Side-chain edits in a nanobody directed at ribosomal protein eL18

The target is the archaeal large ribosomal subunit protein eL18.

Target sequence: MSLKRINRKSNSELVKAITNLKDASRKNEAPLWRSVAVRLEGPSQNWPSVNISKLEYNVDKNSKVVIPGKLLGAGTITKKMTVTAYSFSQSAVEKIEAAGGKCLSYSDFIKSNPKGTNVMVIG

Starting nanobody, numbered sequentially rather than by an antibody scheme: QVQLQESGGGLVQAGGSLRLSCKASGIIFEDFRFTWYRQAPGKERELVALIYADGSTFTVDSVKGRFTISRDNVQNTVYLEMNNLKPEDTAVYYCNAFDVIKDAEYWGQGTQVTVSS

The predicted pose of the binder on its target:
Amino acid sequence: MSLKRINRKSNSELVKAITNLKDASRKNEAPLWRSVAVRLEGPSQNWPSVNISKLEYNVDKNSKVVIPGKLLGAGTITKKMTVTAYSFSQSAVEKIEAAGGKCLSYSDFIKSNPKGTNVMVIG
Amino acid sequence: QVQLQESGGGLVQAGGSLRLSCKASGIIFEDFRFTWYRQAPGKERELVALIYADGSTFTVDSVKGRFTISRDNVQNTVYLEMNNLKPEDTAVYYCNAFDVIKDAEYWGQGTQVTVSS
Repeated sequence: MSLKRINRKSNSELVKAITNLKDASRKNEAPLWRSVAVRLEGPSQNWPSVNISKLEYNVDKNSKVVIPGKLLGAGTITKKMTVTAYSFSQSAVEKIEAAGGKCLSYSDFIKSNPKGTNVMVIG
Repeated sequence: QVQLQESGGGLVQAGGSLRLSCKASGIIFEDFRFTWYRQAPGKERELVALIYADGSTFTVDSVKGRFTISRDNVQNTVYLEMNNLKPEDTAVYYCNAFDVIKDAEYWGQGTQVTVSS
């Protein structure tokens, strides 16, 4: 399998994610989702890569967190929170879920919070 | 009332395959994220795979390439396809359902998977 075939698959899923975020922003009159989409349109090397430790340090328990990039699993987390990101490492998912929190796709997060009310954007 | 019924477990030789099912009733199926967990005797319960309401999936590294989670929104059923089974996969497998709108979580009773060497 060539690198070009792998990149085309990644680009297709990214295009879907960006399109869905922009649609959600219009449908729900919620500028937050468009702002996330615009961040993802930029070069992926410029996307935030947020570690668990940054969430533990900066986010209060029971918060809802939006990451316009990647969540990685370095650090320890004890606070329950709901987190959405473009992608999660395995250790990030395991740690968030073990603390009683939830890792959600953008689509699922938007279902639960269409307006993006009372969220923290990290990254 | 939400009910989750796991099935498809059993005894299988190493290298074999099983398909677990989790039939959900009493829910708006498309509003749920589903997760398969497993628990071996004397060990803590561990996450195996999850599938979001939008159909995207996550699978832990120890089973990646061998296990595949999927959902059938017409039959209201979640599957775990388990291939190339190993003795360390022996556990009770639990279906977990999370309502992303109501923020509510439900568990099935579990189904035993035993992999003999």

All structures and outcomes described here are computed predictions, and none has been measured in the laboratory.

(1) V100E puts an acid in the binder's CDR3, where valine rests against target D108 and K111. The predicted annotation for V100E is strongly affinity-reducing, and the starting design remains the baseline. The variant cannot be placed reliably on the target, so its contacts are unknown. A carboxylate here would probably repel target D108 and be costly to shield from water.

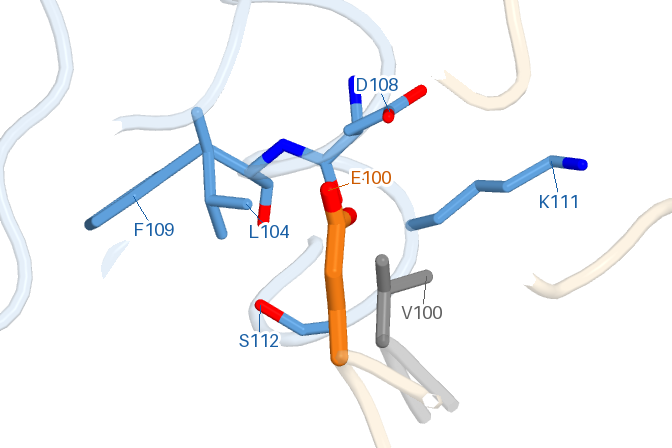
V100E laid onto the baseline pose near target D108 and K111, with the old side chain gray, the new one orange and target residues blue. Each close-up shows one of several predicted models, with close polar atoms joined by dashes; only those that persist from model to model count as bonds in the text.

(2) I101L moves the branch point of a CDR3 side chain that only grazes target K111. One would expect this variant to bind much more weakly than the baseline, and it is dropped. Leucine actually lies more fully against K111, so the contacts do not explain the loss.

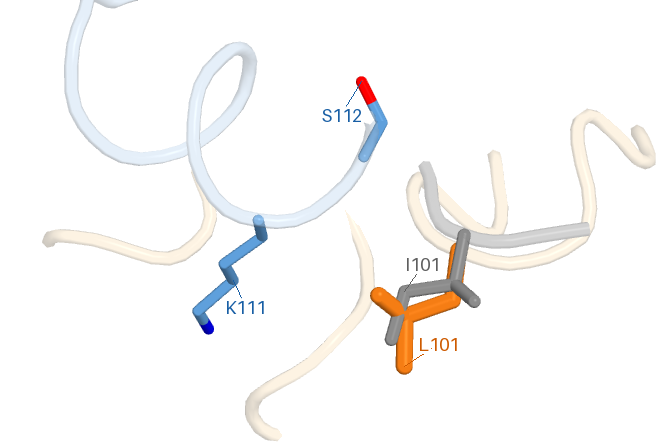
I101L beside target K111 and S112.

(3) R33V replaces a CDR1 arginine that forms a salt bridge with target E97 and a hydrogen bond to the backbone of target C103, while lying near the like charge of target K102. On this binder, R33V is predicted to make binding far looser. Valine makes neither bond and merely brushes target L104 and D108. Binder Y37 picks up a hydrogen bond to E97, but binder D54 loses its bonds to target S105 and D108. A short nonpolar group apparently cannot replace the reach and charge of arginine, which stays.

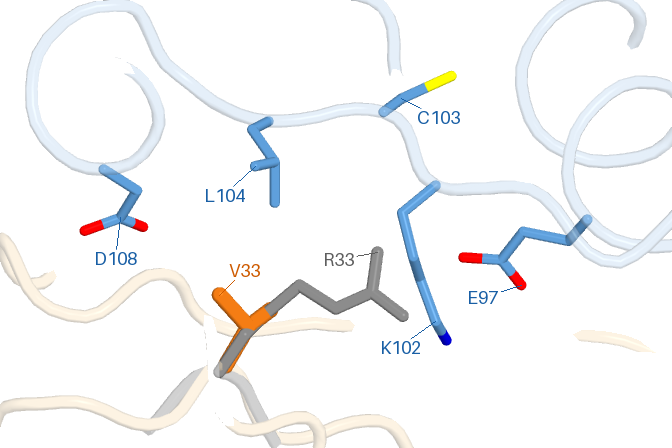
R33V with target E97, K102, C103, L104 and D108.

(4) R33K and F98Y together alter that same arginine and a CDR3 phenylalanine lying against target K102 and L104. The computed annotation for the pair is strongly affinity-reducing, and neither edit is kept. Lysine retains the links to target E97 and C103, and tyrosine has the same neighbours as phenylalanine. The contacts offer no clear cause, and this variant cannot separate the two edits.

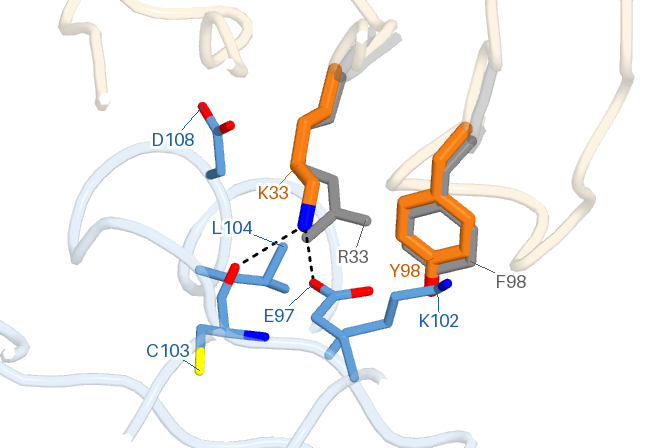
R33K and F98Y near target E97, K102, C103 and L104.

(5) V100Q substitutes a neutral amide for the valine that touches target D108 and K111. One would expect much weaker binding than the baseline's, so valine stays. Glutamine still meets D108 but no longer lies against K111. Since an uncharged polar residue fares badly as well as an acidic one, the position seems to prefer a nonpolar surface, plausibly for the hydrocarbon stem of the target lysine.

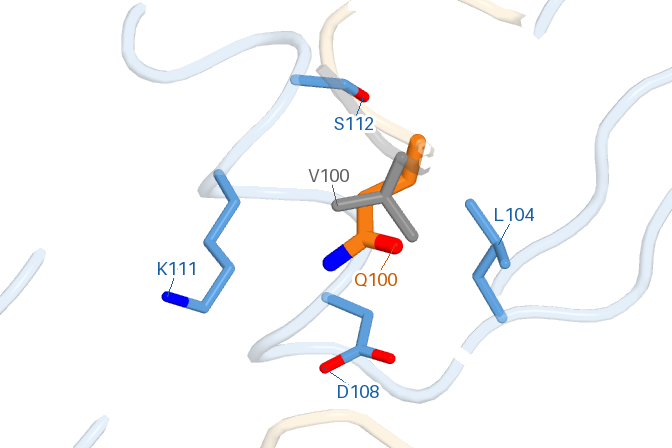
V100Q among target L104, D108, K111 and S112.

(6) Y52P removes a CDR2 tyrosine that hydrogen-bonds to the backbone of target C103 and covers target C103, L104, S105 and D108. With this edit, the binder is modelled to hold the target about as tightly as before, and the baseline is unchanged. Proline hardly reaches D108, and the pose shifts. Binder E30, R33 and A53 lose their hydrogen bonds to target K111, C103 and D108, respectively. In exchange, binder L47 and L50 settle against target E97, and binder F58 against target E94, which may offset the losses.

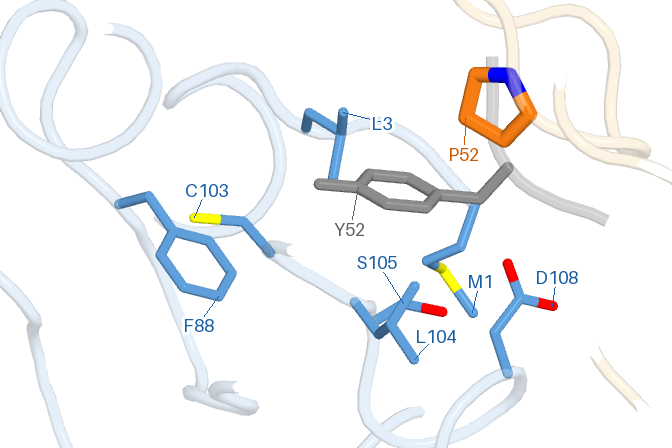
Y52P with target C103, L104, S105 and D108.

(7) F58W enlarges a CDR2 ring that sits on target S89, Q90 and V93. The predicted annotation is roughly affinity-neutral, and the baseline keeps phenylalanine. Tryptophan stays on Q90 and V93 but leaves S89, while binder Y52 loses its packing against target C103. The site seems to accept a larger ring without rewarding it.

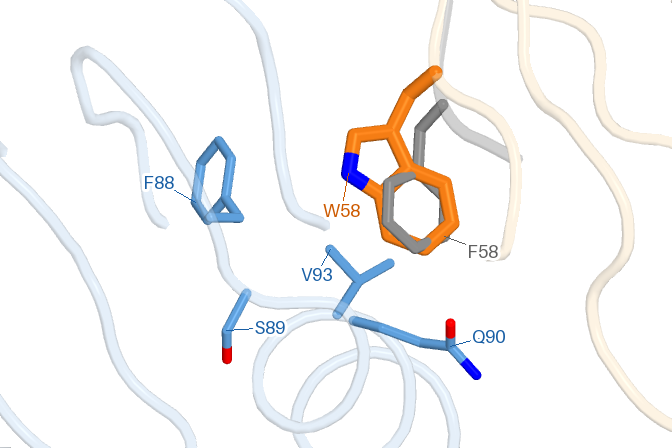
F58W beside target F88, S89, Q90 and V93.

(8) F58Y and F98W change two binder rings, the first on target S89, Q90 and V93 and the second on target K102 and L104. This variant would be expected to bind far more weakly than the baseline and is set aside. Y58 touches target Q90, V93 and E94 and hydrogen-bonds to E94 and the Q90 backbone, while W98 keeps the old partners. Binder R33, V60 and D61 also gain contacts. However, R33 loses its bond to target C103, and binder Y52 comes away from target S105 and D108. Gains on one side of the site may cost the fit on the other, though neither edit can be singled out.

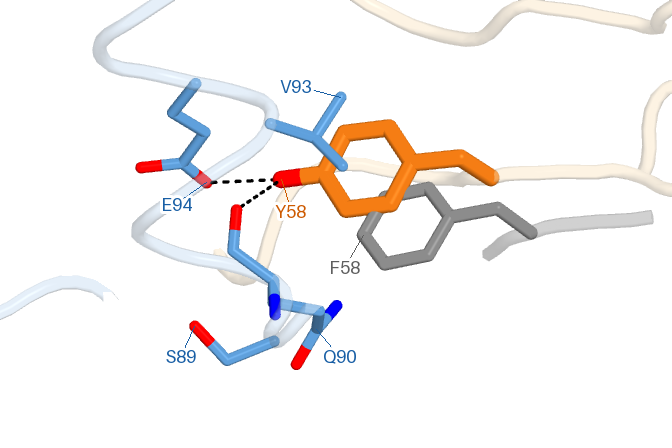
F58Y with target S89, Q90, V93 and E94.

(9) D54E lengthens a CDR2 acid by one methylene. The aspartate hydrogen-bonds to target S105, touches target S107 and bonds through its backbone to target D108, whose like charge is close. On this binder, D54E is predicted to tighten binding, and the variant becomes the baseline. Glutamate makes the same contacts, and binder Y52 loses its packing against target C103, so the contacts do not account for the gain. The longer chain may simply reach S105 with less strain.

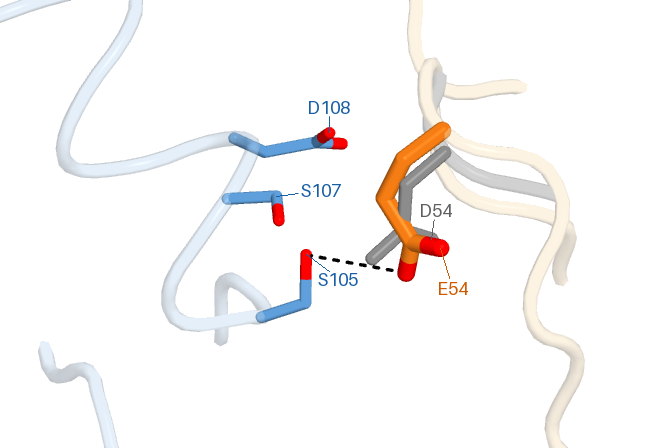
D54E beside target S105, S107 and D108.

(10) A53K places a long, positive side chain on a CDR2 residue whose backbone hydrogen-bonds to target D108. Its computed annotation is strongly affinity-reducing, and alanine is retained. No dependable pose emerges for the variant. Although the nearby acid might seem an attractive partner, lysine may crowd the close backbone approach or repel target K111.

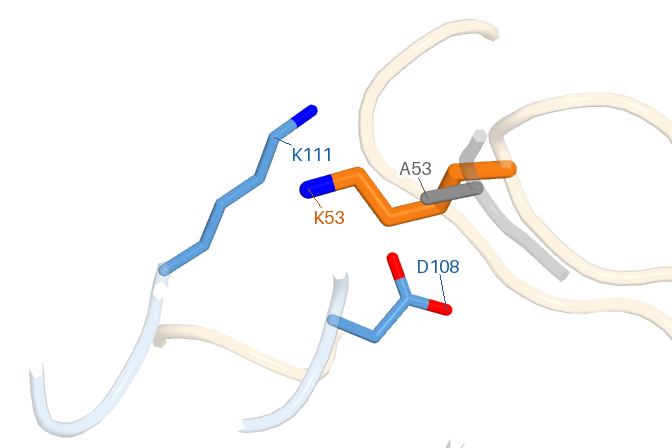
A53K near target D108 and K111.

(11) Y52P and V100T are combined. In the baseline, the tyrosine bonds to the backbone of target C103 and lies over target L104, S105 and D108, while the valine touches target D108 and K111. One would expect this variant to bind much more weakly, and it is not carried forward. Proline only skims S105 and D108, and threonine keeps D108 alone. Binder I101, which rests on K111 in this baseline, loses that contact too. Binder E54 gains a salt bridge to K111 and now bonds to S105 through a backbone hydrogen bond. Suspicion falls on the polar threonine, but Y52P was neutral on a different baseline, so the cause is uncertain.

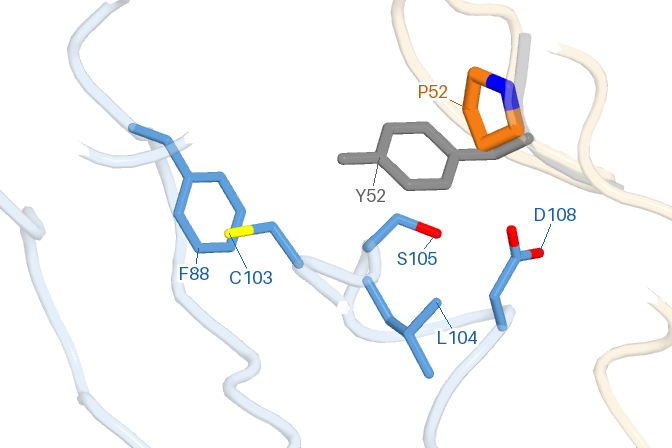
Y52P near target F88, C103, L104, S105 and D108.

(12) R33K and F58L alter the arginine that links to target E97 and C103 and the ring that covers target S89, Q90 and V93. With these edits, the modelled hold on the target is far looser, and the baseline stands. Lysine keeps both links, but leucine makes only glancing contact with its patch. Binder Y37 gains a bond to E97 and binder L47 meets target V93 and E94, while binder Y52 loses its bond to C103. Losing the broad aromatic face may contribute, but its effect cannot be separated from that of R33K.

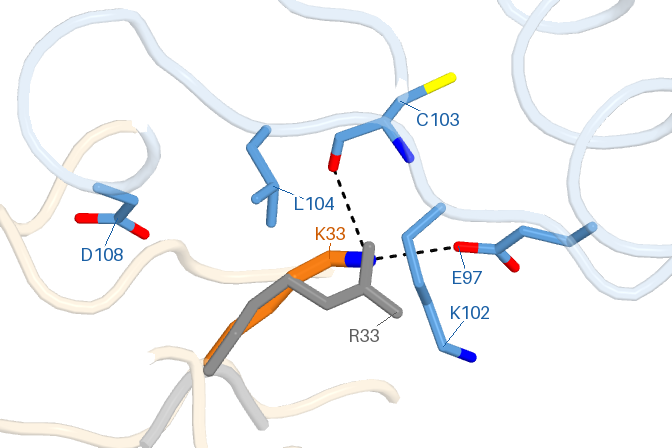
R33K with target E97, K102, C103 and L104.

(13) E30D shortens a CDR1 acid whose backbone hydrogen-bonds to target K111, and V100I adds a carbon to the side chain against target D108 and K111. The predicted annotation for the pair is affinity-enhancing, and both edits join D54E in the baseline. Each new residue keeps its predecessor's contacts. Isoleucine may fill the space more completely while remaining nonpolar and branched, which fits the poor showing of polar residues here. The gain could also come from E30D, or from both edits.

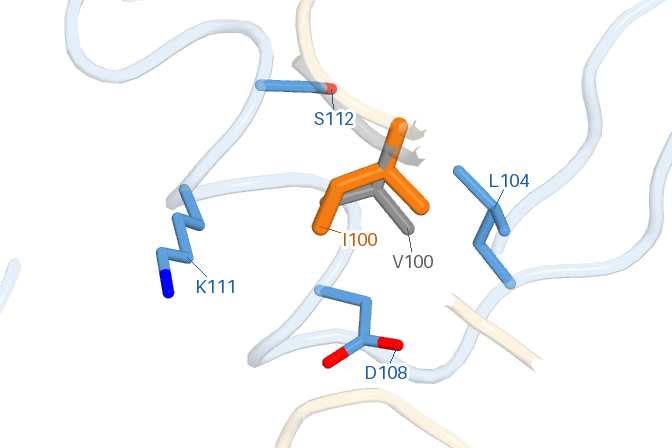
V100I among target L104, D108, K111 and S112.

(14) D31G deletes the CDR1 side chain that forms a salt bridge with target K111. Compared with the baseline, one would expect far weaker binding, so aspartate stays. Glycine has no lasting contact with the target, and binder I100 moves from K111 to target S112. The salt bridge probably both attracts the lysine and holds it where I100 can meet it. Glycine may also make the loop too flexible.

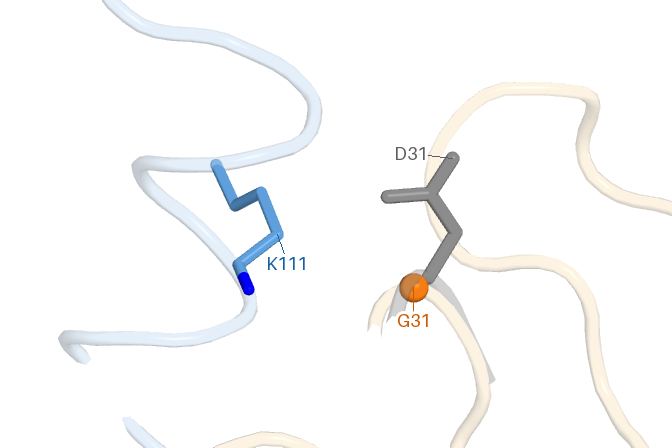
D31G beside target K111.

(15) R33K alone exchanges the guanidinium that engages target E97 and the C103 backbone for an amine. On this binder, the edit is predicted to loosen binding greatly, and it is not adopted. Lysine preserves both interactions and is no longer close to target K102. Binder Y37 and L47 even gain contacts with target E97 and V93, respectively, so the contacts alone do not explain the result. Arginine's flat group, with its several donors, probably serves both partners with better geometry. This edit could also account for much of the loss in variants 4 and 12.

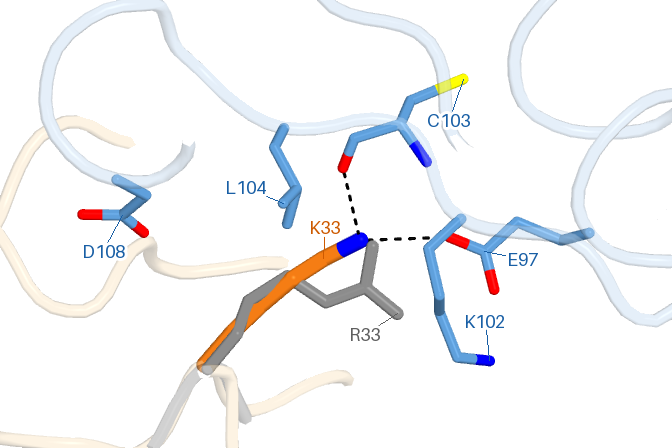
R33K near target E97, K102, C103, L104 and D108.

(16) D30S and D31E change adjacent CDR1 acids that engage target K111, the first through its backbone and the second through a salt bridge. The computed annotation is affinity-reducing, and both aspartates remain. Serine preserves the backbone bond, whereas glutamate finds no stable target contact. As with D31G, the missing salt bridge is the likely cause, suggesting that length matters as well as charge. Removing the charge at position 30 may also contribute.

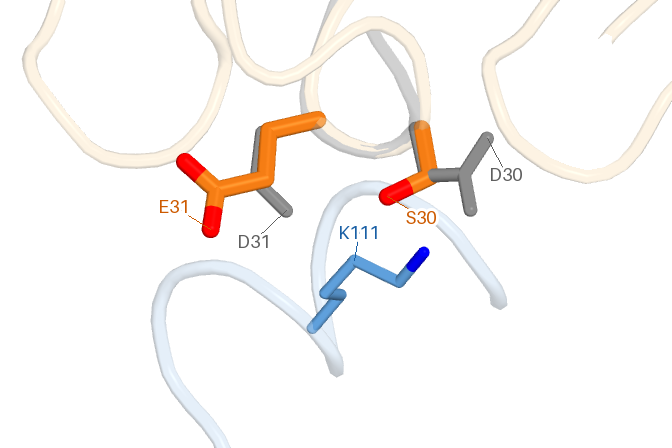
D30S and D31E with target K111.

(17) I100D and I101A replace two CDR3 isoleucines, the first against target D108 and K111 and the second against K111. One would expect this variant to bind far more weakly than the baseline, and it is discarded. Its position on the target is too uncertain to assign contacts. An acid beside D108 plausibly repeats the problem of V100E, while alanine offers K111 less nonpolar surface, but their separate effects are unknown.

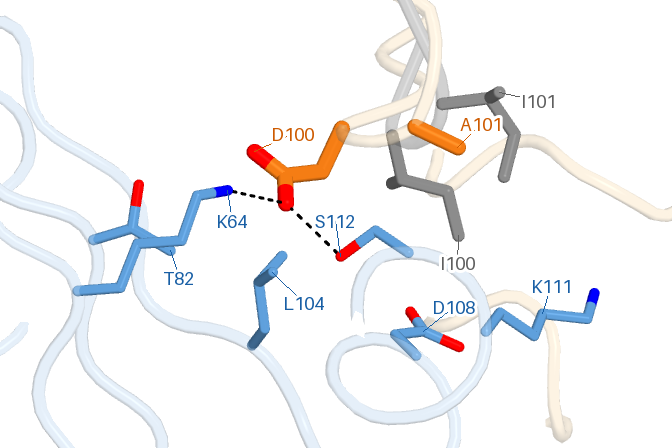
I100D and I101A near target L104, D108, K111 and S112.

The best design overall is variant 13, which carries E30D, D54E and V100I. It is predicted to bind far more tightly than the starting nanobody, and its interface is modelled with confidence.

Final sequence: QVQLQESGGGLVQAGGSLRLSCKASGIIFDDFRFTWYRQAPGKERELVALIYAEGSTFTVDSVKGRFTISRDNVQNTVYLEMNNLKPEDTAVYYCNAFDIIKDAEYWGQGTQVTVSS

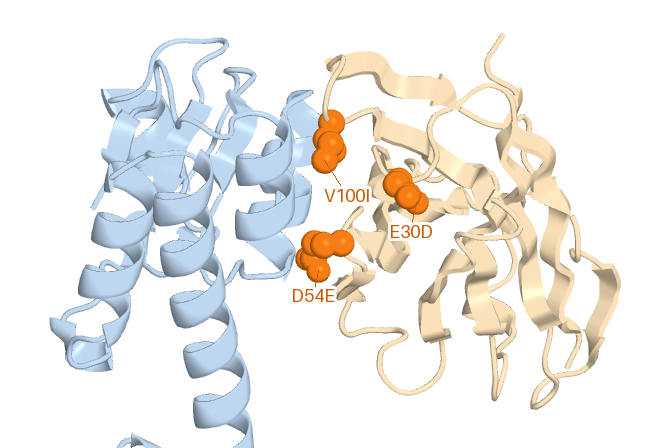
The whole final complex, with the target pale blue, the binder pale orange and the side chains changed by E30D, D54E and V100I as orange spheres.

Against this target, the predictions favor a binder that surrounds target K111 with both charge and nonpolar surface. Binder D31 supplies the salt bridge, the backbone at position 30 adds a hydrogen bond, and isoleucines at 100 and 101 provide the packing. They also favor arginine specifically at binder position 33, spanning target E97 and the C103 backbone.

In CDR2, the preferred residues are a small alanine at 53, glutamate at 54 beside target S105, and phenylalanine or tryptophan at 58 over target Q90 and V93. Binder Y52 has broad contacts but can give way to proline in the starting design, with a shift in pose. Binder F98 and E105 meet target K102, and framework residues V60 and D61 meet target Q90, although no variant isolates their contributions.

The predictions disfavor acidic or polar side chains at binder position 100, leucine at 101, lysine at 53, valine or lysine at 33, and loss of the salt bridge from 31. The gains come from one-carbon changes in length that preserve both chemistry and contacts, yet similarly modest edits can be costly, so a conservative substitution should never be assumed harmless here.